# Tuning a nanobody against a DUF1499 protein

The target is a DUF1499 domain-containing protein from Bacillaceae.

Target sequence: MSKSYHGVKDGQLAECPNSPNCVSTQTEKSDKQMQPLPFTGDLAETRRRLKQILNDMDRTSIEMETDTYIHAIVTTKLLRFKDDIEFYLDEQEGLVHFRSASRVGYSDLGVNRKRMENISELYQRRNEEEKA

Starting nanobody, numbered sequentially along the chain: QVQLQESGGGLVQAGGSLRLSCAASGSISSNNIMGWYRQAPGKQREFVAISFLRFENQAGSVKGRFTISRDNAKNTVYLQMNSLEPEDTAVYYCNVYMKSKRYWGQGTQVTVSA

The two are predicted to dock like this:
């Protein structure tokens, strides 16, 4: 039995619950899996890039930040649900793992996946602009 | 299921070069994260280079010396290793993410003598 948590334990973000309101790069549940993001330079540069994206997002606040971990909370506009976004920057793998999950309710109507798809697209686009 | 096969490892003197190849059994596109990792004796496996879309990144210890490239028509990714140092001695593994799952090759030994 695994317990839900925020943060990183033994290189892992928490497993997703069975409810359809969570996506993760580290879940064993195939319908909730997403691809991680590669680093864009070193750890500090990658963290800075992610923070810029989060700071530009509506109703989003960074709750905790370390060298390798970012936890942000998004409040949805209409129903005022709180979703947790977590990033784990694994320097040894050169990859950013993430998890996005709603705190309450059963279904998120695809919001967590769409949010992370949008973040991933912005992250990739800004990387291509920097390289150009 | 994706199978990956590395080749091109061997023994080389310090300052020399090697080119590793990794052939994939399935279709690989720029939308797949592909990378090279290495594991030296007694150490954890570590990132060497990653390719994703038009983006490439290398670990700080190999920046400027190693270059990742890919030939999608041949479903193959390469690692050009220049200015090799004894500290680069390791088993090198190819890796790809396909549909959010990670696949690893069997590894190829690279040994750099002083």
């Amino acid at each position: 039995m695994s317990k839900s948590y925020h943060g990183v334990k033994d290189g892992q973000l928490a497993e997703c619950p069975n409810s359809p309101n969570c996506v993760s790069t580290q879940t064993e549940k195939s319908d909730k899996q997403m691809q991680p993001l590669p680093f864009t330079g070193d750890l500090a540069e990658t963290r800075r890039r992610l923070k810029q994206i989060l700071n530009d997002m509506d109703r989003t606040s960074i709750e905790m930040e370390t060298d390798t971990y970012i936890h942000a909370i998004v409040t949805t506009k209409l129903l005022r649900f709180k979703d947790d976004i977590e990033f784990y920057l694994d320097e040894q793998e050169g990859l950013v793992h993430f998890r996005s999950a709603s705190r309450v309710g059963y279904s998120d109507l695809g919001v967590n996946r769409k949010r992370m798809e949008n973040i991933s697209e912005l992250y990739q686009r800004r990387n291509e602009e920097e390289k150009a | 299921q994706v199978q990956l096969q590395e080749s091109g490892g061997g023994l080389v003197q310090a300052g020399g070069s090697l080119r590793l190849s990794c052939a994939a059994s399935g279709s690989i596109s720029s939308n797949n994260i592909m990378g090279w990792y290495r594991q030296a004796p007694g150490k954890q496996r570590e990132f060497v280079a990653i390719s994703f879309l038009r983006f490439e990144n290398q670990a700080g210890s190999v920046k400027g010396r190693f270059t990742i490239s890919r030939d999608n028509a041949k479903n193959t990714v390469y690692l050009q290793m220049n200015s090799l140092e004894p500290e680069d001695t390791a088993v090198y593994y190819c890796n790809v993410y396909m549909k959010s799952k990670r696949y690893w090759g069997q590894g190829t030994q690279v040994t750099v003598s002083a």

All structures and outcomes here are computed predictions about the binding interface, not measurements.

## The three binding loops

What does shortening an acidic side chain in CDR2, E56D, do? Predicted binding stays about the same. Either residue only grazes target K131, so there seems little to gain or lose. The starting nanobody remains the reference, the best design so far, on which each round builds.

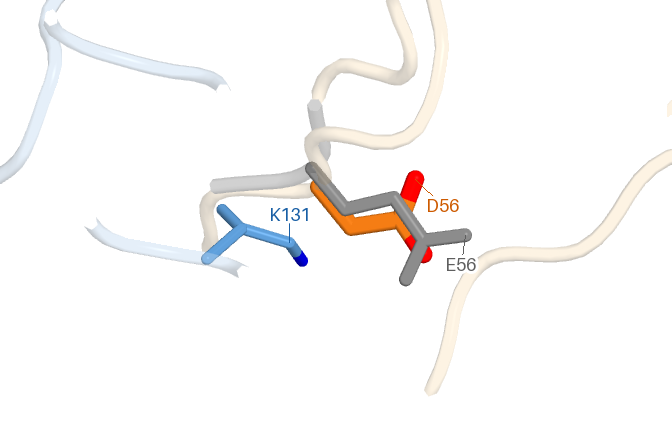
E56D beside target K131, with the old side chain gray, the new one orange and the target blue. Dashes in these pictures mark polar contacts in a single prediction; the text counts only contacts that most of the models share.

How does I33F, in CDR1, fare? It is predicted to bind far worse and is dropped. Isoleucine rests against target Q35, P36 and L95. The variant cannot be placed reliably, so its contacts are unknown, but an aromatic ring may be too bulky here.

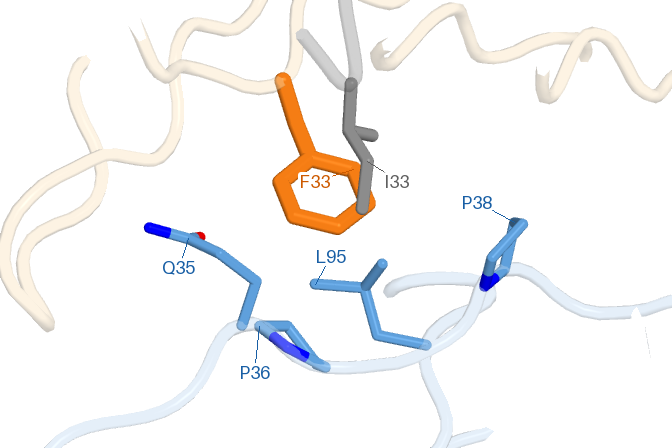
I33F with target Q35, P36, P38 and L95.

What comes of pairing S30A in CDR1 with R102K in CDR3? The pair scores above the reference and replaces it. Binder position 30 makes no lasting contact either way, and lysine keeps arginine's salt bridge to target E93. New hydrogen bonds appear nearby, from binder Y97 to target E93 and from binder S100 to target Q33 and the T27 backbone. CDR3 may be settling differently, though neither swap can be credited alone.

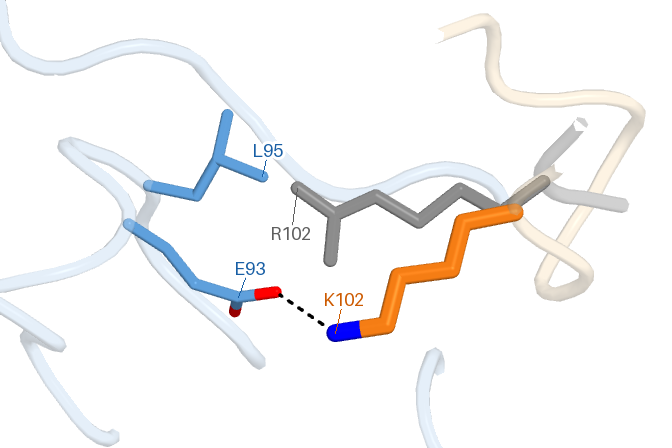
R102K with target E93 and L95.

And F52Y in CDR2 together with K102H in CDR3? Predicted binding is stronger, and both swaps enter the reference. The ring at binder position 52 stays on target P38 but trades Q124 for Q35. Histidine replaces the salt bridge to target E93 with a hydrogen bond and packing, so a full positive charge appears unnecessary.

Elsewhere, binder R54 and N57 gain packing against target E128 and F39, respectively. Binder Y97 moves a hydrogen bond from target E93 to the T25 backbone, while binder I33 and Y97 each lose a contact with target Q35. The two swaps' shares cannot be separated.

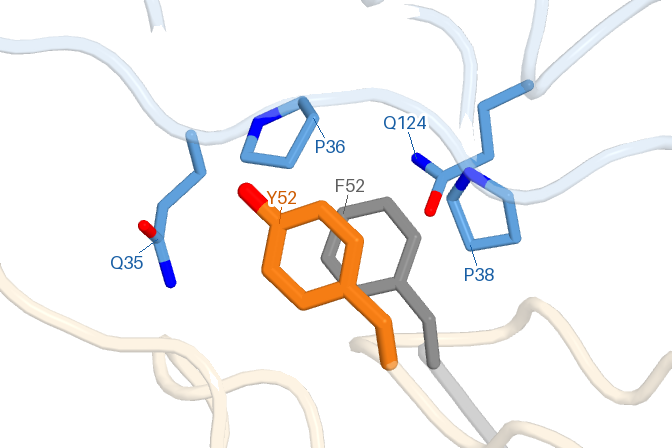
F52Y with target Q35, P36, P38 and Q124.

## Around target Q35, P38 and L95

Does adding a negative charge to CDR1 with N32D matter? The variant scores level with the reference and is not kept. Asparagine and aspartate both merely brush target Q35, probably leaving the charge with no partner.

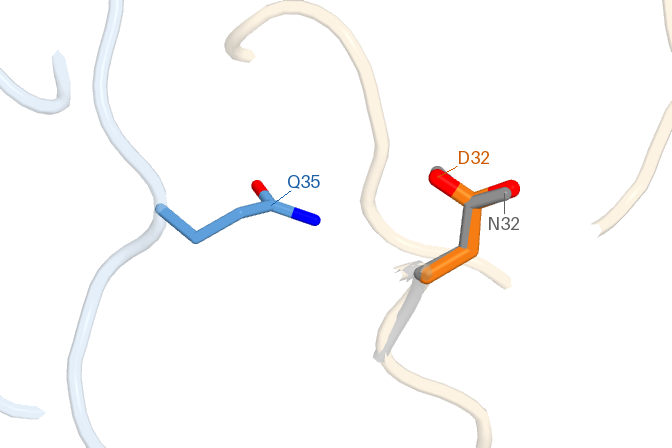
N32D beside target Q35.

What happens when CDR3 takes both Y97L and H102R? The calculation disfavors the pair, and the reference stands. Leucine keeps the backbone hydrogen bond to target Q35 and the contact with P36, but loses tyrosine's hydrogen bond to the target T25 backbone and its packing against L95 and H97. Arginine restores the salt bridge to target E93. Binder K99 gains contacts, while binder I33 leaves target L95. Losing the large, hydroxyl-bearing ring is a plausible cause, though that swap is not tested alone.

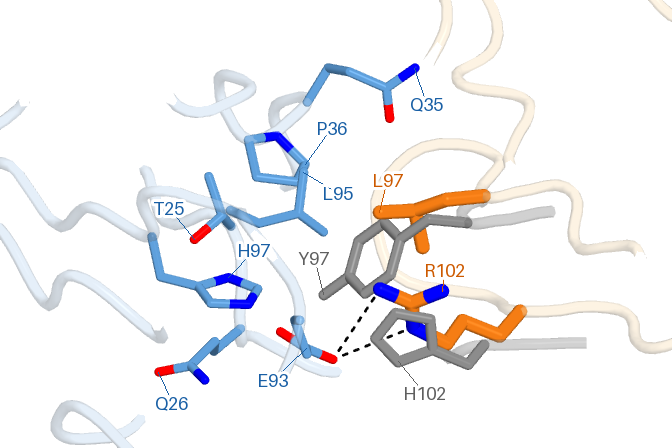
Y97L and H102R with target T25, Q35, P36, E93, L95 and H97.

What if two CDR2 rings become aliphatic, through Y52L and F55I? Predicted binding is essentially unchanged, as is the reference. Leucine holds target P38 but lets go of Q35. Isoleucine keeps target P38, T40, Y123 and Q124 and gives up N127. Binder N31, I33 and Y97 each lose a contact too. A level result could mean two neutral swaps or two that cancel.

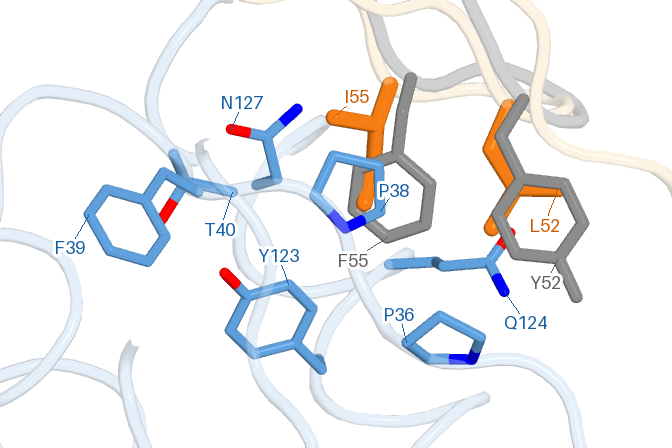
Y52L and F55I with target P38, T40, Y123, Q124 and N127.

How do N31T and N32R, neighbors in CDR1, perform? They are expected neither to help nor to hurt, and are left behind. Threonine loses the backbone hydrogen bond from binder position 31 to target Q35, and position 32 still only skims that residue. This stretch appears to contribute little.

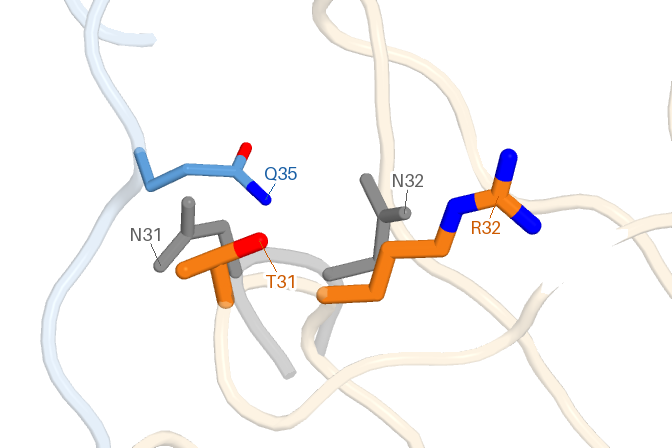
N31T and N32R beside target Q35.

What about two positive charges, I33K in CDR1 and Y52R in CDR2? This variant scores far below the reference and is discarded. The old side chains together cover target Q35, P36, P38 and L95, while the new ones yield no trustworthy model of the complex. Burying charges against prolines and a leucine is probably costly, but either swap or both could be responsible.

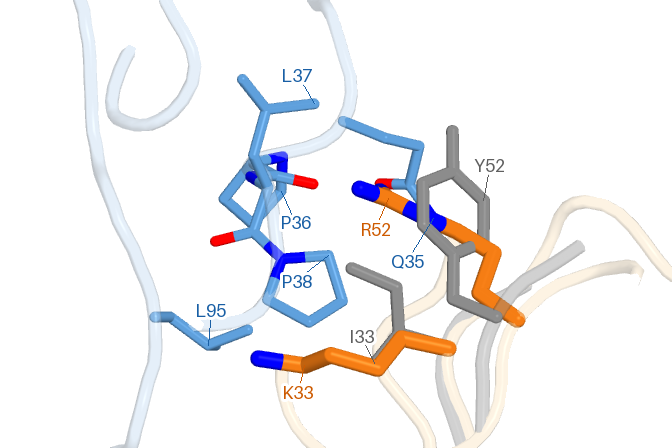
I33K and Y52R laid onto the reference pose, with target Q35, P36, P38 and L95.

What does the polar swap I50Q do in CDR2? Predicted binding is weaker, so isoleucine stays. It lies against target P38, G94 and L95. Glutamine keeps only L95 and adds a hydrogen bond to the target E93 backbone, while binder I33 slips off target Q35. The new bond apparently does not repay the lost nonpolar packing.

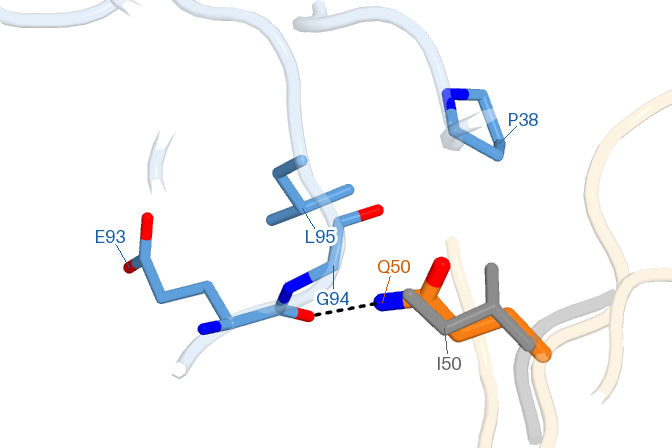
I50Q with target P38, E93, G94 and L95.

Does removing a CDR3 charge with K99N change anything? The calculation has no real preference, and the reference keeps lysine. Both side chains have only glancing contact with target Q33, so the charge seems to do little.

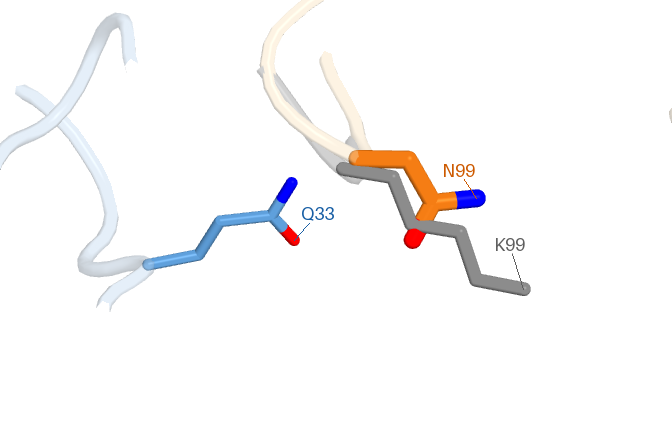
K99N beside target Q33.

## CDR2, the target helix and the loop around T40

How do the CDR2 swaps I50L and F55M compare with the reference? They score about even with it and are not adopted. Leucine meets target P38, G94 and L95 just as isoleucine does. Methionine retains target P38, Y123 and Q124 but loses T40 and N127. Binder R54 gains a salt bridge to target E121, and binder I33 loses its packing with target Q35. Both positions seem to accept some variation in nonpolar shape.

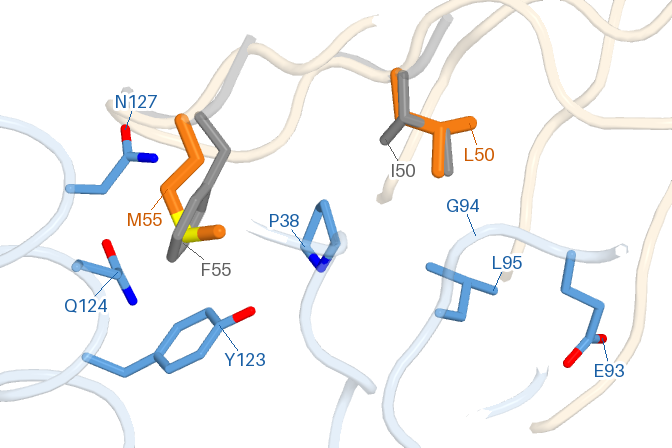
I50L and F55M with target P38, G94, L95, Y123, Q124 and N127.

What follows from F55D in CDR2 plus M98K in CDR3? The combination is expected to hurt and is set aside. Aspartate forms a hydrogen bond to target N127, but forfeits all of phenylalanine's packing and sits near the like charge of target E128. Binder R54 also stops packing against that glutamate. Binder position 98 goes from a faint touch on target Q35 to no steady contact, so F55D is the likelier cause, though it is not isolated.

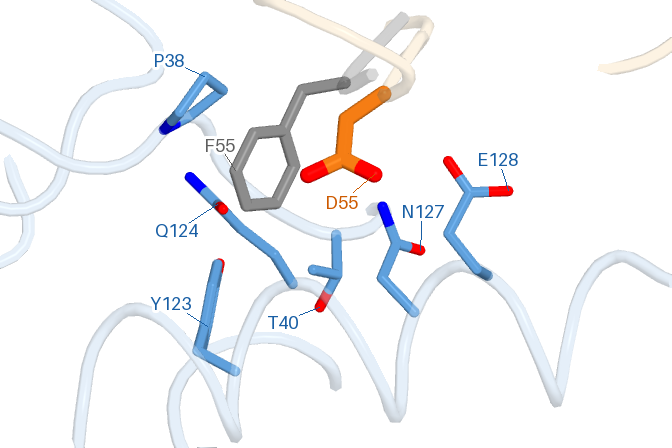
F55D with target P38, T40, Y123, Q124, N127 and E128.

What is the effect of E56L in CDR2? The variant is predicted to bind about as well as the reference, which is retained. Glutamate's backbone hydrogen bond to target K131 disappears, and leucine finds no stable partner. Binder N57 also loses its bond to the target G41 backbone, so neither bond looks essential.

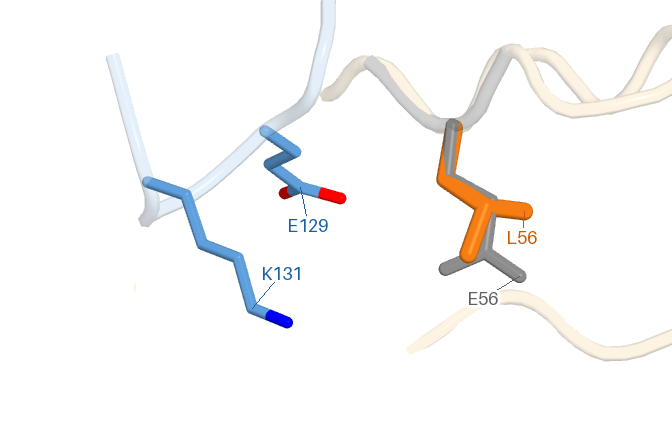
E56L with target E129 and K131.

Where do N57M in CDR2 and K99H in CDR3 lead? The pair is predicted to bind worse and is not carried forward. Methionine still lies against target F39 and T40 but cannot reproduce asparagine's hydrogen bonds to the F39 and G41 backbones. Binder I33, F55 and E56 each lose a contact as well. Binder position 99 remains at the fringe of target Q33 and tolerates asparagine, which points toward the missing amide at 57 without proving it.

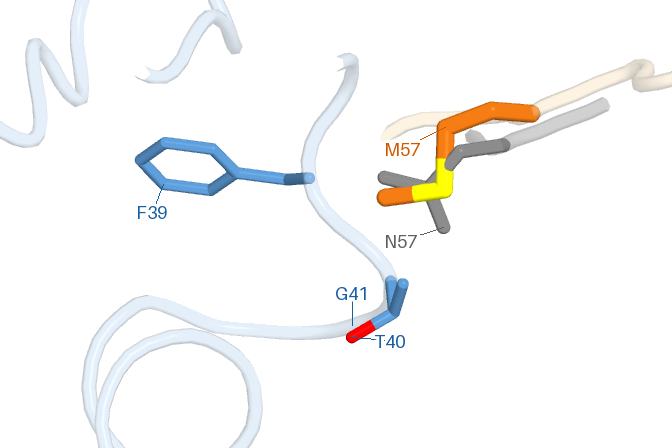
N57M with target F39, T40 and G41.

What does F55I do on its own in CDR2? It is favored by the calculation and becomes the reference. Isoleucine keeps target P38, T40, Y123 and Q124 while releasing N127. Binder L53 now reaches target Q124, and binder R54 forms a salt bridge with target E121. The smaller side chain may let its neighbors settle against the helix. Since F55I brings no gain alongside Y52L, that leucine probably offsets the benefit.

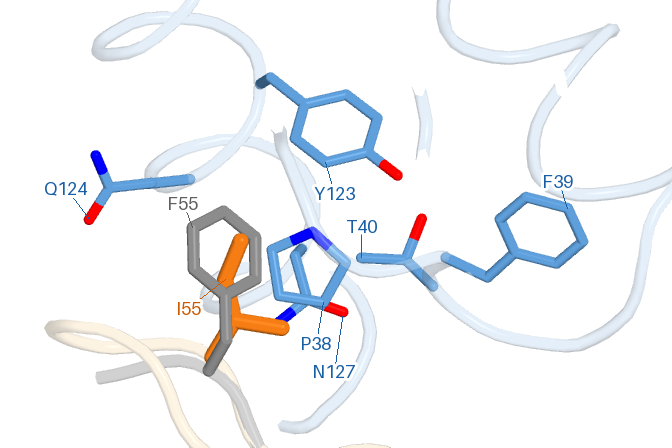
F55I with target P38, T40, Y123, Q124 and N127.

## The interface as a whole

The best design carries S30A, F52Y, F55I and R102H, and is predicted to bind far better than the start, with a confidently modelled interface.

Final sequence: QVQLQESGGGLVQAGGSLRLSCAASGSISANNIMGWYRQAPGKQREFVAISYLRIENQAGSVKGRFTISRDNAKNTVYLQMNSLEPEDTAVYYCNVYMKSKHYWGQGTQVTVSA

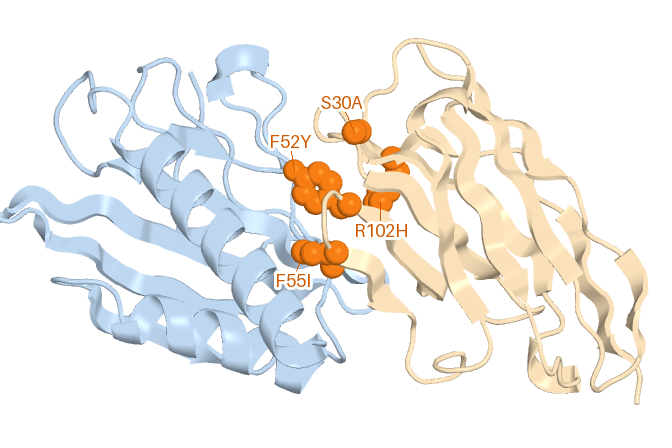
The final complex, with the target pale blue, the binder pale orange and side chains that differ from the start as orange spheres.

The predictions favor a binder that covers target P36, P38 and L95 with uncharged, largely nonpolar side chains. That means isoleucine at binder position 33, isoleucine or perhaps leucine at 50, and tyrosine at 52 and 97. At binder position 55, which spans target P38 and the helix, isoleucine is preferred to phenylalanine.

Around this core, the favored models use polar contacts. Binder N57 bonds to the target backbone, binder R54 pairs with target E121 and E128, and binder H102 meets target E93. Framework residues Y37, Q44 and F47 hold the target's Q92 to G94 stretch. These framework residues and R54 are never varied, and positions 57, 97 and 102 change only in paired swaps, so their preferences are less certain.

The calculations argue against a bulky ring at binder position 33 and a polar amide at 50. Paired swaps also caution against charges at 33, 52 or 55, and against removing the side-chain hydrogen bonds at 57 or 97. The swaps tried at 31, 32 and 56, along with K99N, make little predicted difference.